A binder at this site had to satisfy a chemically mixed surface, where hydrophobic side chains on strands lay beside backbone groups, small polar residues and a cluster of charges. Burying a greasy patch is generally favorable, but any polar group covered along with it gives up its water and needs a new partner. The target was the 2-thiouridine synthetase TtuA-like N-terminal LIM domain-containing protein from Methanocorpusculaceae, and the binder was a nanobody of 120 residues. All structures and binding effects described here were computed rather than measured, so experiments might show something different.

Target sequence, possibly a single domain of the protein: MKCSRCGNDAVIVQDYAGVALCSRHAAADIEAKAKREVRKCGGITSGEKLFIMGGGSAESHALSTLLSVILAGRRDITFTTDVASATAVVTADTLDDIAEHLLCQVCRGDAAELLAVPEKKTLRPLSVVPRTEVCFYARHHGWTGDCSTQDSSAFCSDIAAFLKTFSADHPSAAYALKRISDQLPDLYLERQNHAV

Starting nanobody: EVQLVESGGGLVQPGGSLTLSCAASGSSISGVNMAWYRQAPGKKRELVAGINPIGATEYMDSVKGRFTISRDNAKNSVYLQMNSLRAEDTAVYYCAAPIYYRLPRGKTYWGQGTLVTVSS

Modelled complex:
């Protein structure tokens, strides 16, 4: 299969978008999506002190590599390894993590968790990128470990397995769940304001 | 689970140098924040130096220009080079890995500590 953008051999197939991408264009696509997602969530403004979340996973490696690209030439940003002193946190949550979390909380009936807004500014650059593409990006940049992740609970692990199976026949499902996850807090606040 | 083991502590004269090492096992430190803390008797544990996943560093004011934190992800290790040591640098030094996945979920992993004594 050939890259949709240049005709070289493809290494990623994006069924949700109907395209295939070579290594170069796949990495560029991931970087572009991550940059857009950061800007959508308020961007990284001057004077911010960032805590970069990570845990020794392919996702954490991909995030750190990606941030080196995104922040290239920025000298107005400081960092901390103390989350309490940070003005913003940056997470390695993938599209799948967001979709799985949303669906898991729906199936538990946990409305408070669904509507929770983080106390600290939170940037999720990978939240529009599928886990398989995050693994590609990590390996493209030297990750040699496993791309498997431990899930939190048996209940949420079952939800993750269901969503993986469902998404095989419905490639846009995770994106739809991500869209709802983004919209729910704002929609709830609008209804609270009108109900007064 | 990550396990952290410090080494390199000891007795050194004022003005001397010492290199602390922290070997991590059980998980890769690639993409992980790493830090050195210290605690002198009767004092609170304090951040000495930190290094984040992209290599950015931070230092407490009293050690700036004297201490250097570095990491070697291939060896899964973190180092603290301590130069121009002073008596007030005497403390137990701890390697730390603050690993957070989603707030408030996560924790800081700690080593056992290595004693550094600076005295004549």
């Amino acid at each position: 299969m050939k890259c949709s953008r240049c005709g070289n051999d493809a290494v990623i197939v994006q069924d949700y978008a109907g395209v295939a991408l070579c290594s170069r264009h796949a990495a560029a696509d991931i970087e572009a999506k991550a940059k857009r997602e950061v800007r959508k969530c308020g961007g990284i403004t001057s004077g911010e002190k960032l805590f970069i979340m990570g845990g020794g996973s392919a996702e954490s490696h991909a995030l750190s590599t990606l941030l080196s690209v995104i922040l290239a030439g920025r000298r107005d940003i400081t960092f901390t390894t103390d989350v309490a002193s940070a003005t913003a946190v940056v997470t390695a949550d993938t599209l799948d993590d967001i979709a799985e979390h949303l669906l898991c909380q729906v199936c538990r009936g946990d409305a408070a968790e669904l509507l929770a807004v983080p106390e600290k500014k939170t940037l999720r650059p990978l939240s529009v990128v599928p886990r398989t593409e995050v693994c590609f990006y990590a390996r493209h940049h030297g990750w040699t470990g496993d791309c498997s992740t431990q899930d939190s609970s048996a209940f949420c692990s079952d939800i993750a397995a269901f969503l993986k199976t469902f998404s095989a026949d419905h490639p846009s499902a995770a994106y739809a769940l991500k869209r709802i996850s983004d919209q729910l807090p704002d929609l709830y606040l609008e209804r609270q304001n009108h109900a007064v | 689970e990550v396990q952290l083991v410090e080494s390199g502590g000891g007795l050194v004269q004022p003005g001397g140098s010492l290199t602390l090492s922290c070997a991590a096992s059980g998980s890769s430190i690639s993409g992980v924040n790493m830090a050195w803390y210290r605690q002198a008797p009767g004092k609170k544990r304090e951040l000495v130096a930190g290094i984040n996943p992209i290599g950015a560093t931070e230092y407490m004011d009293s050690v700036k220009g004297r201490f250097t934190i570095s990491r070697d992800n291939a060896k899964n290790s973190v180092y603290l080079q301590m130069n121009s040591l002073r008596a007030e640098d005497t403390a137990v030094y701890y390697c730390a890995a603050p690993i957070y996945y989603r707030l408030p979920r996560g924790k800081t992993y700690w080593g056992q500590g290595t004693l550094v004594t600076v005295s004549s």

Numbering ran sequentially along each chain, without an antibody scheme, and every replacement was in the binder.

In the starting model, the first running best, all three binding loops reached the target. In CDR1, S30 hydrogen-bonded to target H61, V32 rested on target G55, and N33 bonded to the backbone of target I52. In CDR2, N52, P53, I54 and A56 covered target I52 and F79 between them, while E58 hydrogen-bonded to target T81. In CDR3, Y100 and L103 lay against target M53 and V83, and R102 formed a salt bridge with target D93.

Predicted binding after I51Y/N52R was greatly reduced. In CDR2, I51 had only grazed target T81, and N52 had rested against target F79. The new design could not be placed on the target with confidence, so there were no new contacts to read. Both side chains grew and may have crowded the loop, but their effects could not be separated.

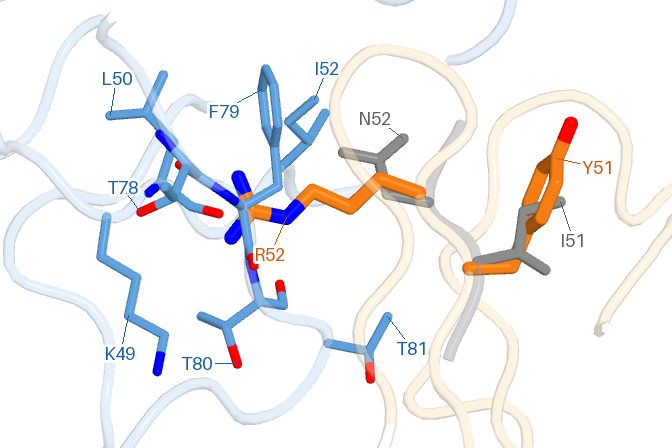
I51Y/N52R laid onto the earlier pose near target I52, F79 and T81, with old side chains in gray, new ones in orange and target residues in blue. Throughout, dashed lines are the polar contacts of just the one model drawn; the text goes by what most predictions agree on, which may be fewer bonds.

The computed consequence of G50Y/L103V was much weaker binding. G50 in CDR2 had sat just within reach of target T81, while L103 in CDR3 had lain against target M53, V83 and V89. No reliable arrangement of the complex emerged. A tyrosine ring may not have fitted where glycine had been, and the shorter valine may have fallen short of its hydrophobic partners.

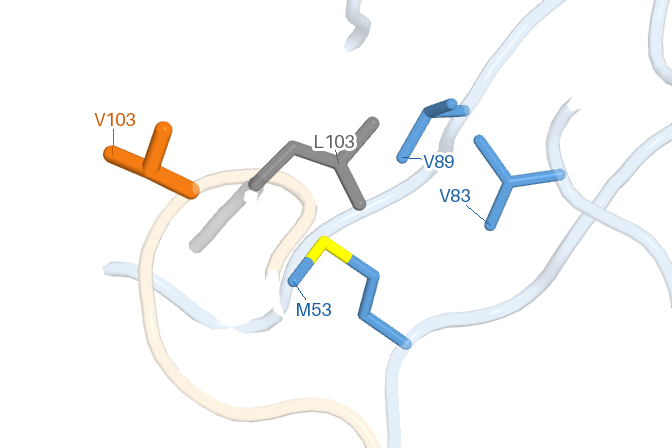
L103V with target M53, V83 and V89.

When P53T/R102Q was applied, predicted binding went down. Threonine exchanged the proline's contact with target I52 for a hydrogen bond to target S64. Glutamine hydrogen-bonded to target D97 and avoided the like charge of target R124, but gave up the salt bridge to target D93 and the contact with H101. Binder N52 and L103 also slipped off target F79 and V83, respectively. The new hydrogen bonds apparently did not repay the lost packing and charge pairing.

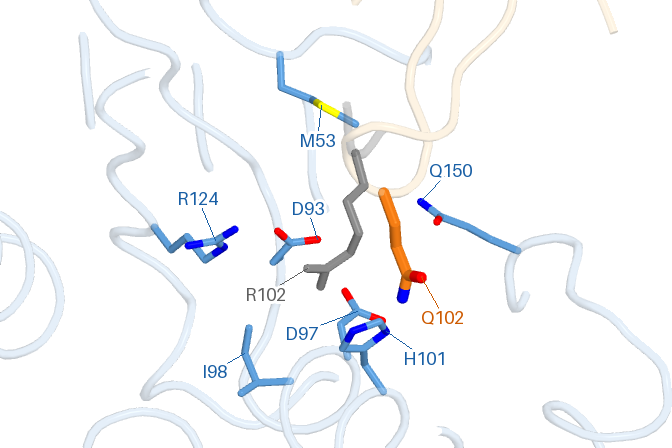
R102Q among target D93, D97, H101 and R124.

Binding after I54Y/E58I/Y101F was predicted to be sharply reduced. I54 had nestled among target I52, S64 and F79, E58 had bonded to both the side chain and backbone of target T81, and Y101 had rested on target G55. The model gave no trustworthy placement. An isoleucine side chain cannot accept hydrogen bonds as glutamate does, which offered one explanation, and the bulk of tyrosine at 54 offered another.

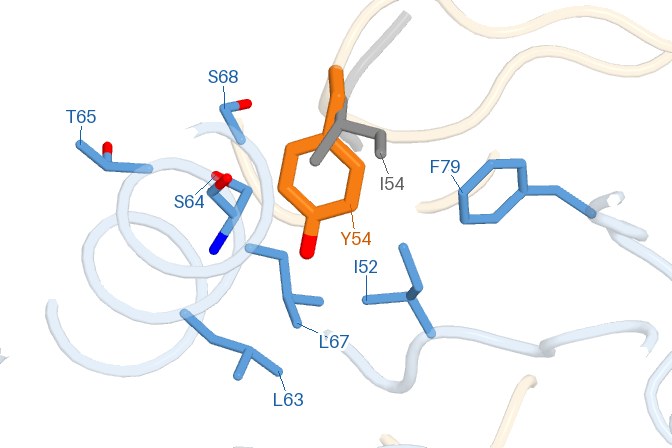
I54Y superimposed on the earlier pose, near target I52, S64, L67 and F79.

N52H/E58L resulted in much weaker modelled binding. A ring replaced the asparagine beside target F79, and a hydrocarbon replaced the carboxylate that had bonded to target T81. The position of the binder became uncertain. A second setback involving a hydrophobic residue at 58 suggested that those hydrogen bonds mattered, although neither design changed that position alone.

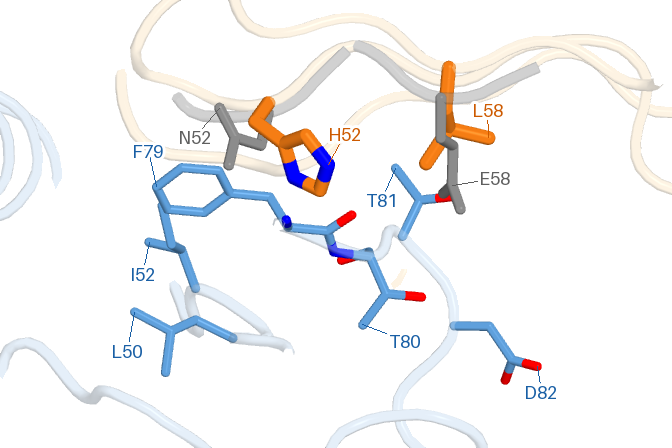
N52H/E58L beside target F79, T80 and T81.

With P53S/I99S in the binder, expected binding fell steeply. P53 had pressed against target I52, whereas I99 in CDR3 had merely brushed target G54 and G55. There was no dependable structure to compare. Proline restrains a backbone and isoleucine can support a loop from within, so the serines may have loosened the loops as well as removing hydrophobic surface.

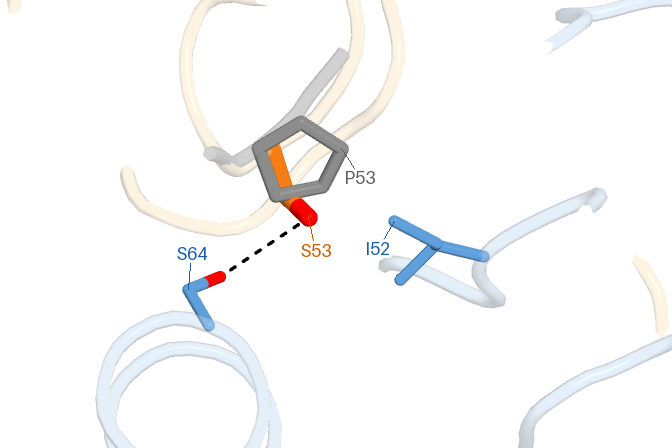
P53S with target I52 and S64.

Predicted binding after G31L/P53S was reduced. Leucine in CDR1 settled against target S60 and H61, which glycine had only skimmed, but serine at 53 hardly reached target I52. In CDR3, R102 came against target D97 and away from R124, while L103 lost target V83 and V89. The lost hydrophobic contacts plausibly outweighed the gains, and the starting nanobody remained the running best.

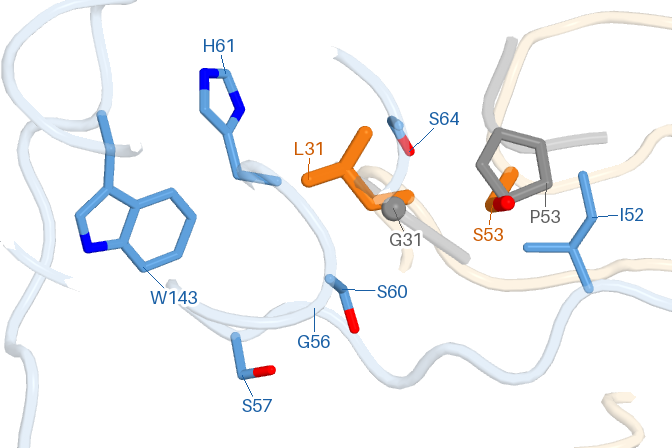
G31L/P53S near target I52, S60, H61 and S64.

The computed consequence of G31N/R102K was stronger binding. N31 lay against target S60 and H61, hydrogen-bonded to target H61 and S64, and made a backbone-to-backbone bond with target G55. An amide can both donate and accept hydrogen bonds, which suits a patch of serine and histidine. K102 formed a salt bridge with target D97 in place of arginine's with D93, and was no longer close to target R124. Binder L103 lost its contact with target V83. Either replacement could have supplied the gain, and both were carried forward in the new running best.

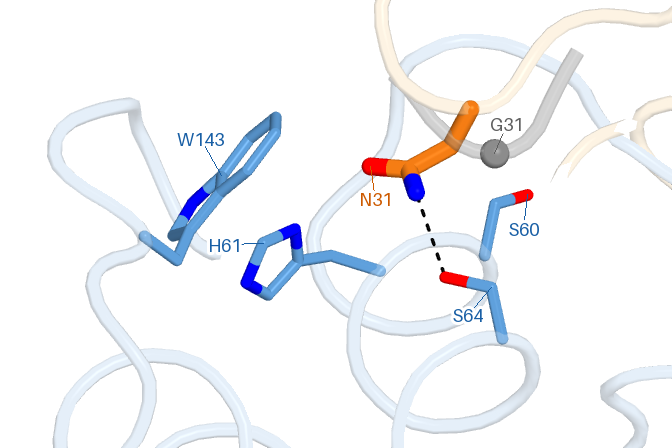
G31N facing target S60, H61 and S64.

When G55D/L103I was applied, predicted binding stayed roughly flat. Binder position 55 in CDR2 made no lasting target contact as either residue. L103, by now only loosely touching the target, became an isoleucine that met target V89. Binder K102 also settled against target D97, and binder R105 bonded to the backbone of target D151. These added contacts brought no clear benefit, and neither replacement was kept.

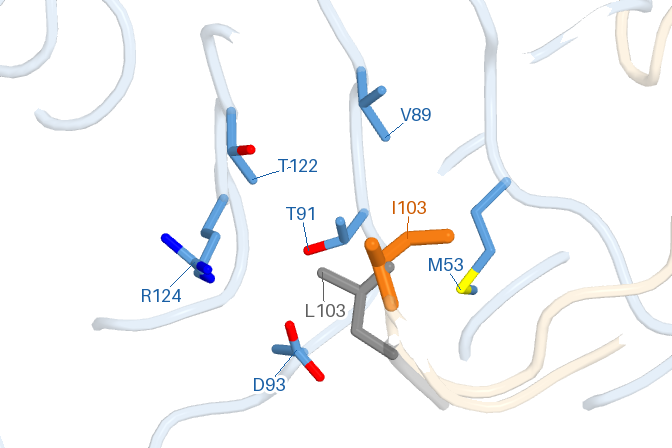
L103I near target M53, V89, T91 and D93.

Binding after S30R/N52S was predicted to improve. S30 had no steady partner in the running best, whereas the longer arginine lay against target H61. Serine at 52 skimmed target I52, F79 and T81, much as asparagine had. The new CDR1 contact was the visible difference, though a smaller residue at 52 may also have eased the fit. Both replacements joined the running best.

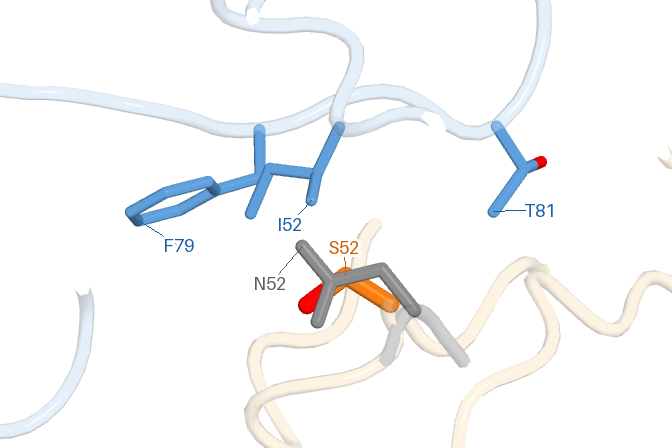
N52S beside target I52, F79 and T81.

A56G/P98I/P104G led to stronger modelled binding. In CDR3, binder I98 lay against target F51, which proline had scarcely reached, a natural pairing of a branched hydrocarbon with an aromatic ring. G104 brushed target M53, where P104 had made no steady contact. In CDR2, G56 largely let go of target F79 while S52 came against it. Binder L103 gained contact with target D97, and binder N33 lost target F51. Better hydrophobic cover and a more adaptable CDR3 were both plausible causes, and all three replacements passed into the running best.

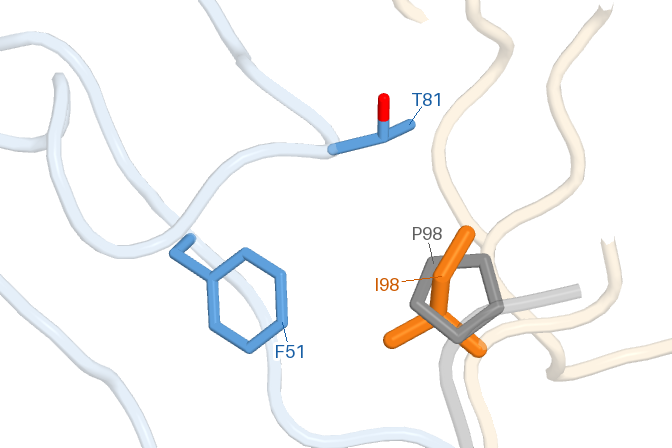
P98I with target F51 and T81.

When N33R/K102D was introduced, expected binding dropped a long way. N33 had bonded to the backbone of target I52 and rested on target T81. K102 had paired with target D97, bonded to T149 and lain against D151. The variant had no convincing placement. Aspartate would have brought negative charge toward acidic neighbors, and arginine was probably too long to reproduce the asparagine's bond.

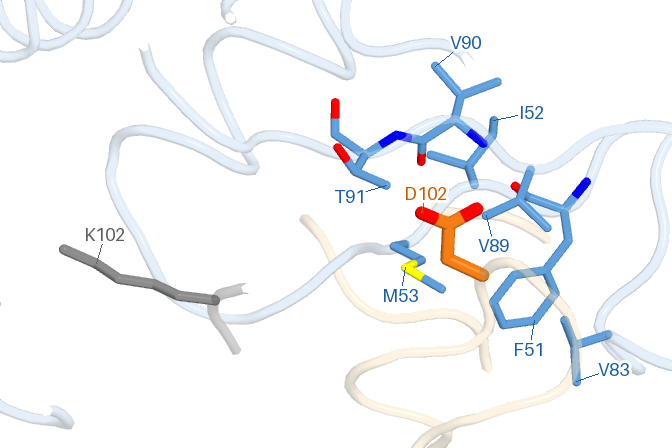
K102D laid onto the earlier pose, with target F51, M53, V83 and V89.

Predicted binding after G50A/L103F was reduced. Alanine made firmer contact with target T81 than glycine had. Phenylalanine kept the leucine's backbone bond to target D93 and its contacts with target D97 and H101, and added packing against target D93 and I98. Meanwhile the binder's own I98 came off target F51. The extra bulk may have shifted the binder away from a more valuable contact, so touching more of the target in one place was no guarantee of improvement.

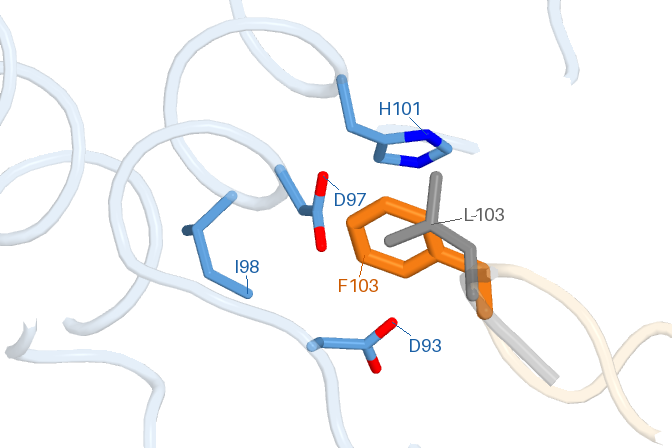
L103F against target D93, D97, I98 and H101.

The computed consequence of P53Q/I99T was much weaker binding. Glutamine stayed against target I52 and added hydrogen bonds to target S64 and the backbone of target G54 and S60. Threonine grazed target G54 and G55 as isoleucine had, and binder L103 lost target D97. The contacts did not explain so large a decline. The cost may have lain in loop shape or in burying polar groups.

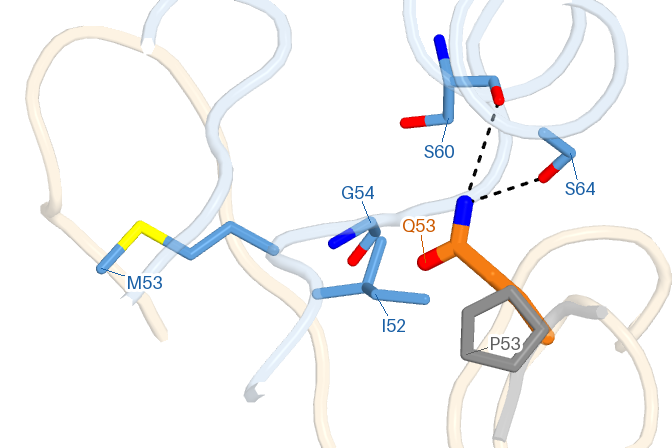
P53Q among target I52, G54, S60 and S64.

With N33S/P53D/E58Y applied, predicted binding went far down. The original residues had supplied the bond to the backbone of target I52, the packing on that same residue, and the hydrogen bonds to target T80 and T81, respectively. No credible complex was obtained. Serine may have been too short, aspartate ill suited to a hydrophobic neighbor, or tyrosine too large, and the running best stood.

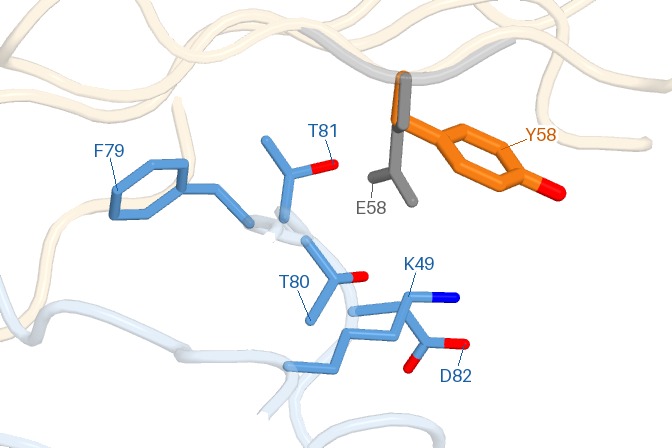
E58Y overlaid on the earlier pose, near target K49, T80, T81 and D82.

The best design overall carried S30R/G31N/N52S/A56G/P98I/R102K/P104G. It was predicted to bind far better than the starting nanobody, and its interface was modelled with confidence.

Final nanobody: EVQLVESGGGLVQPGGSLTLSCAASGSSIRNVNMAWYRQAPGKKRELVAGISPIGGTEYMDSVKGRFTISRDNAKNSVYLQMNSLRAEDTAVYYCAAIIYYKLGRGKTYWGQGTLVTVSS

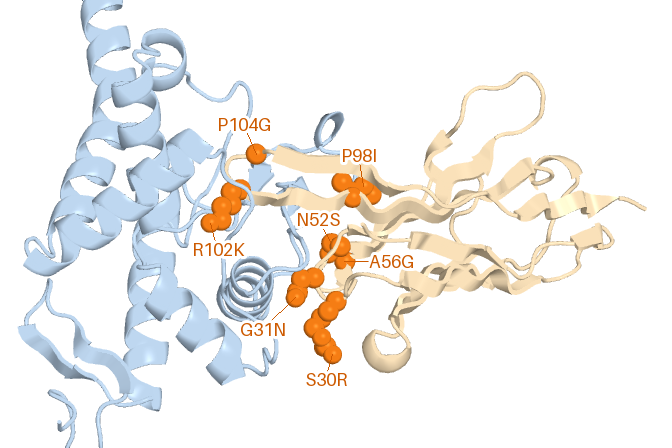
The whole final complex, with the target in pale blue, the binder in pale orange and side chains that differ from the start as orange spheres.

The predictions favored a binder that laid hydrophobic side chains over the target's strands: P53 and I54 on target I52, I54 also on target F79, and binder I98 and Y100 on target F51. Around these they favored polar groups with matching partners, namely N31 for target H61 and S64, N33 for the backbone of target I52, and E58 for target T80 and T81. The acidic patch was met by positive charges, with K102 pairing with target D97 and R105 with target D151, while L103 lay against target D97 and H101. Small residues at binder positions 50, 52, 56 and 104 completed the preferred design. Arginine at 30 arrived with a gain but was not among the final steady contacts.

The predictions argued against bulk at binder positions 50 and 52, aromatic rings at 54 and 103, an acid at 102, and giving up N33, P53 or E58. Every design that replaced P53 fared worse, even when it gained hydrogen bonds. Because replacements always came in groups, each of these single-position preferences remained an inference.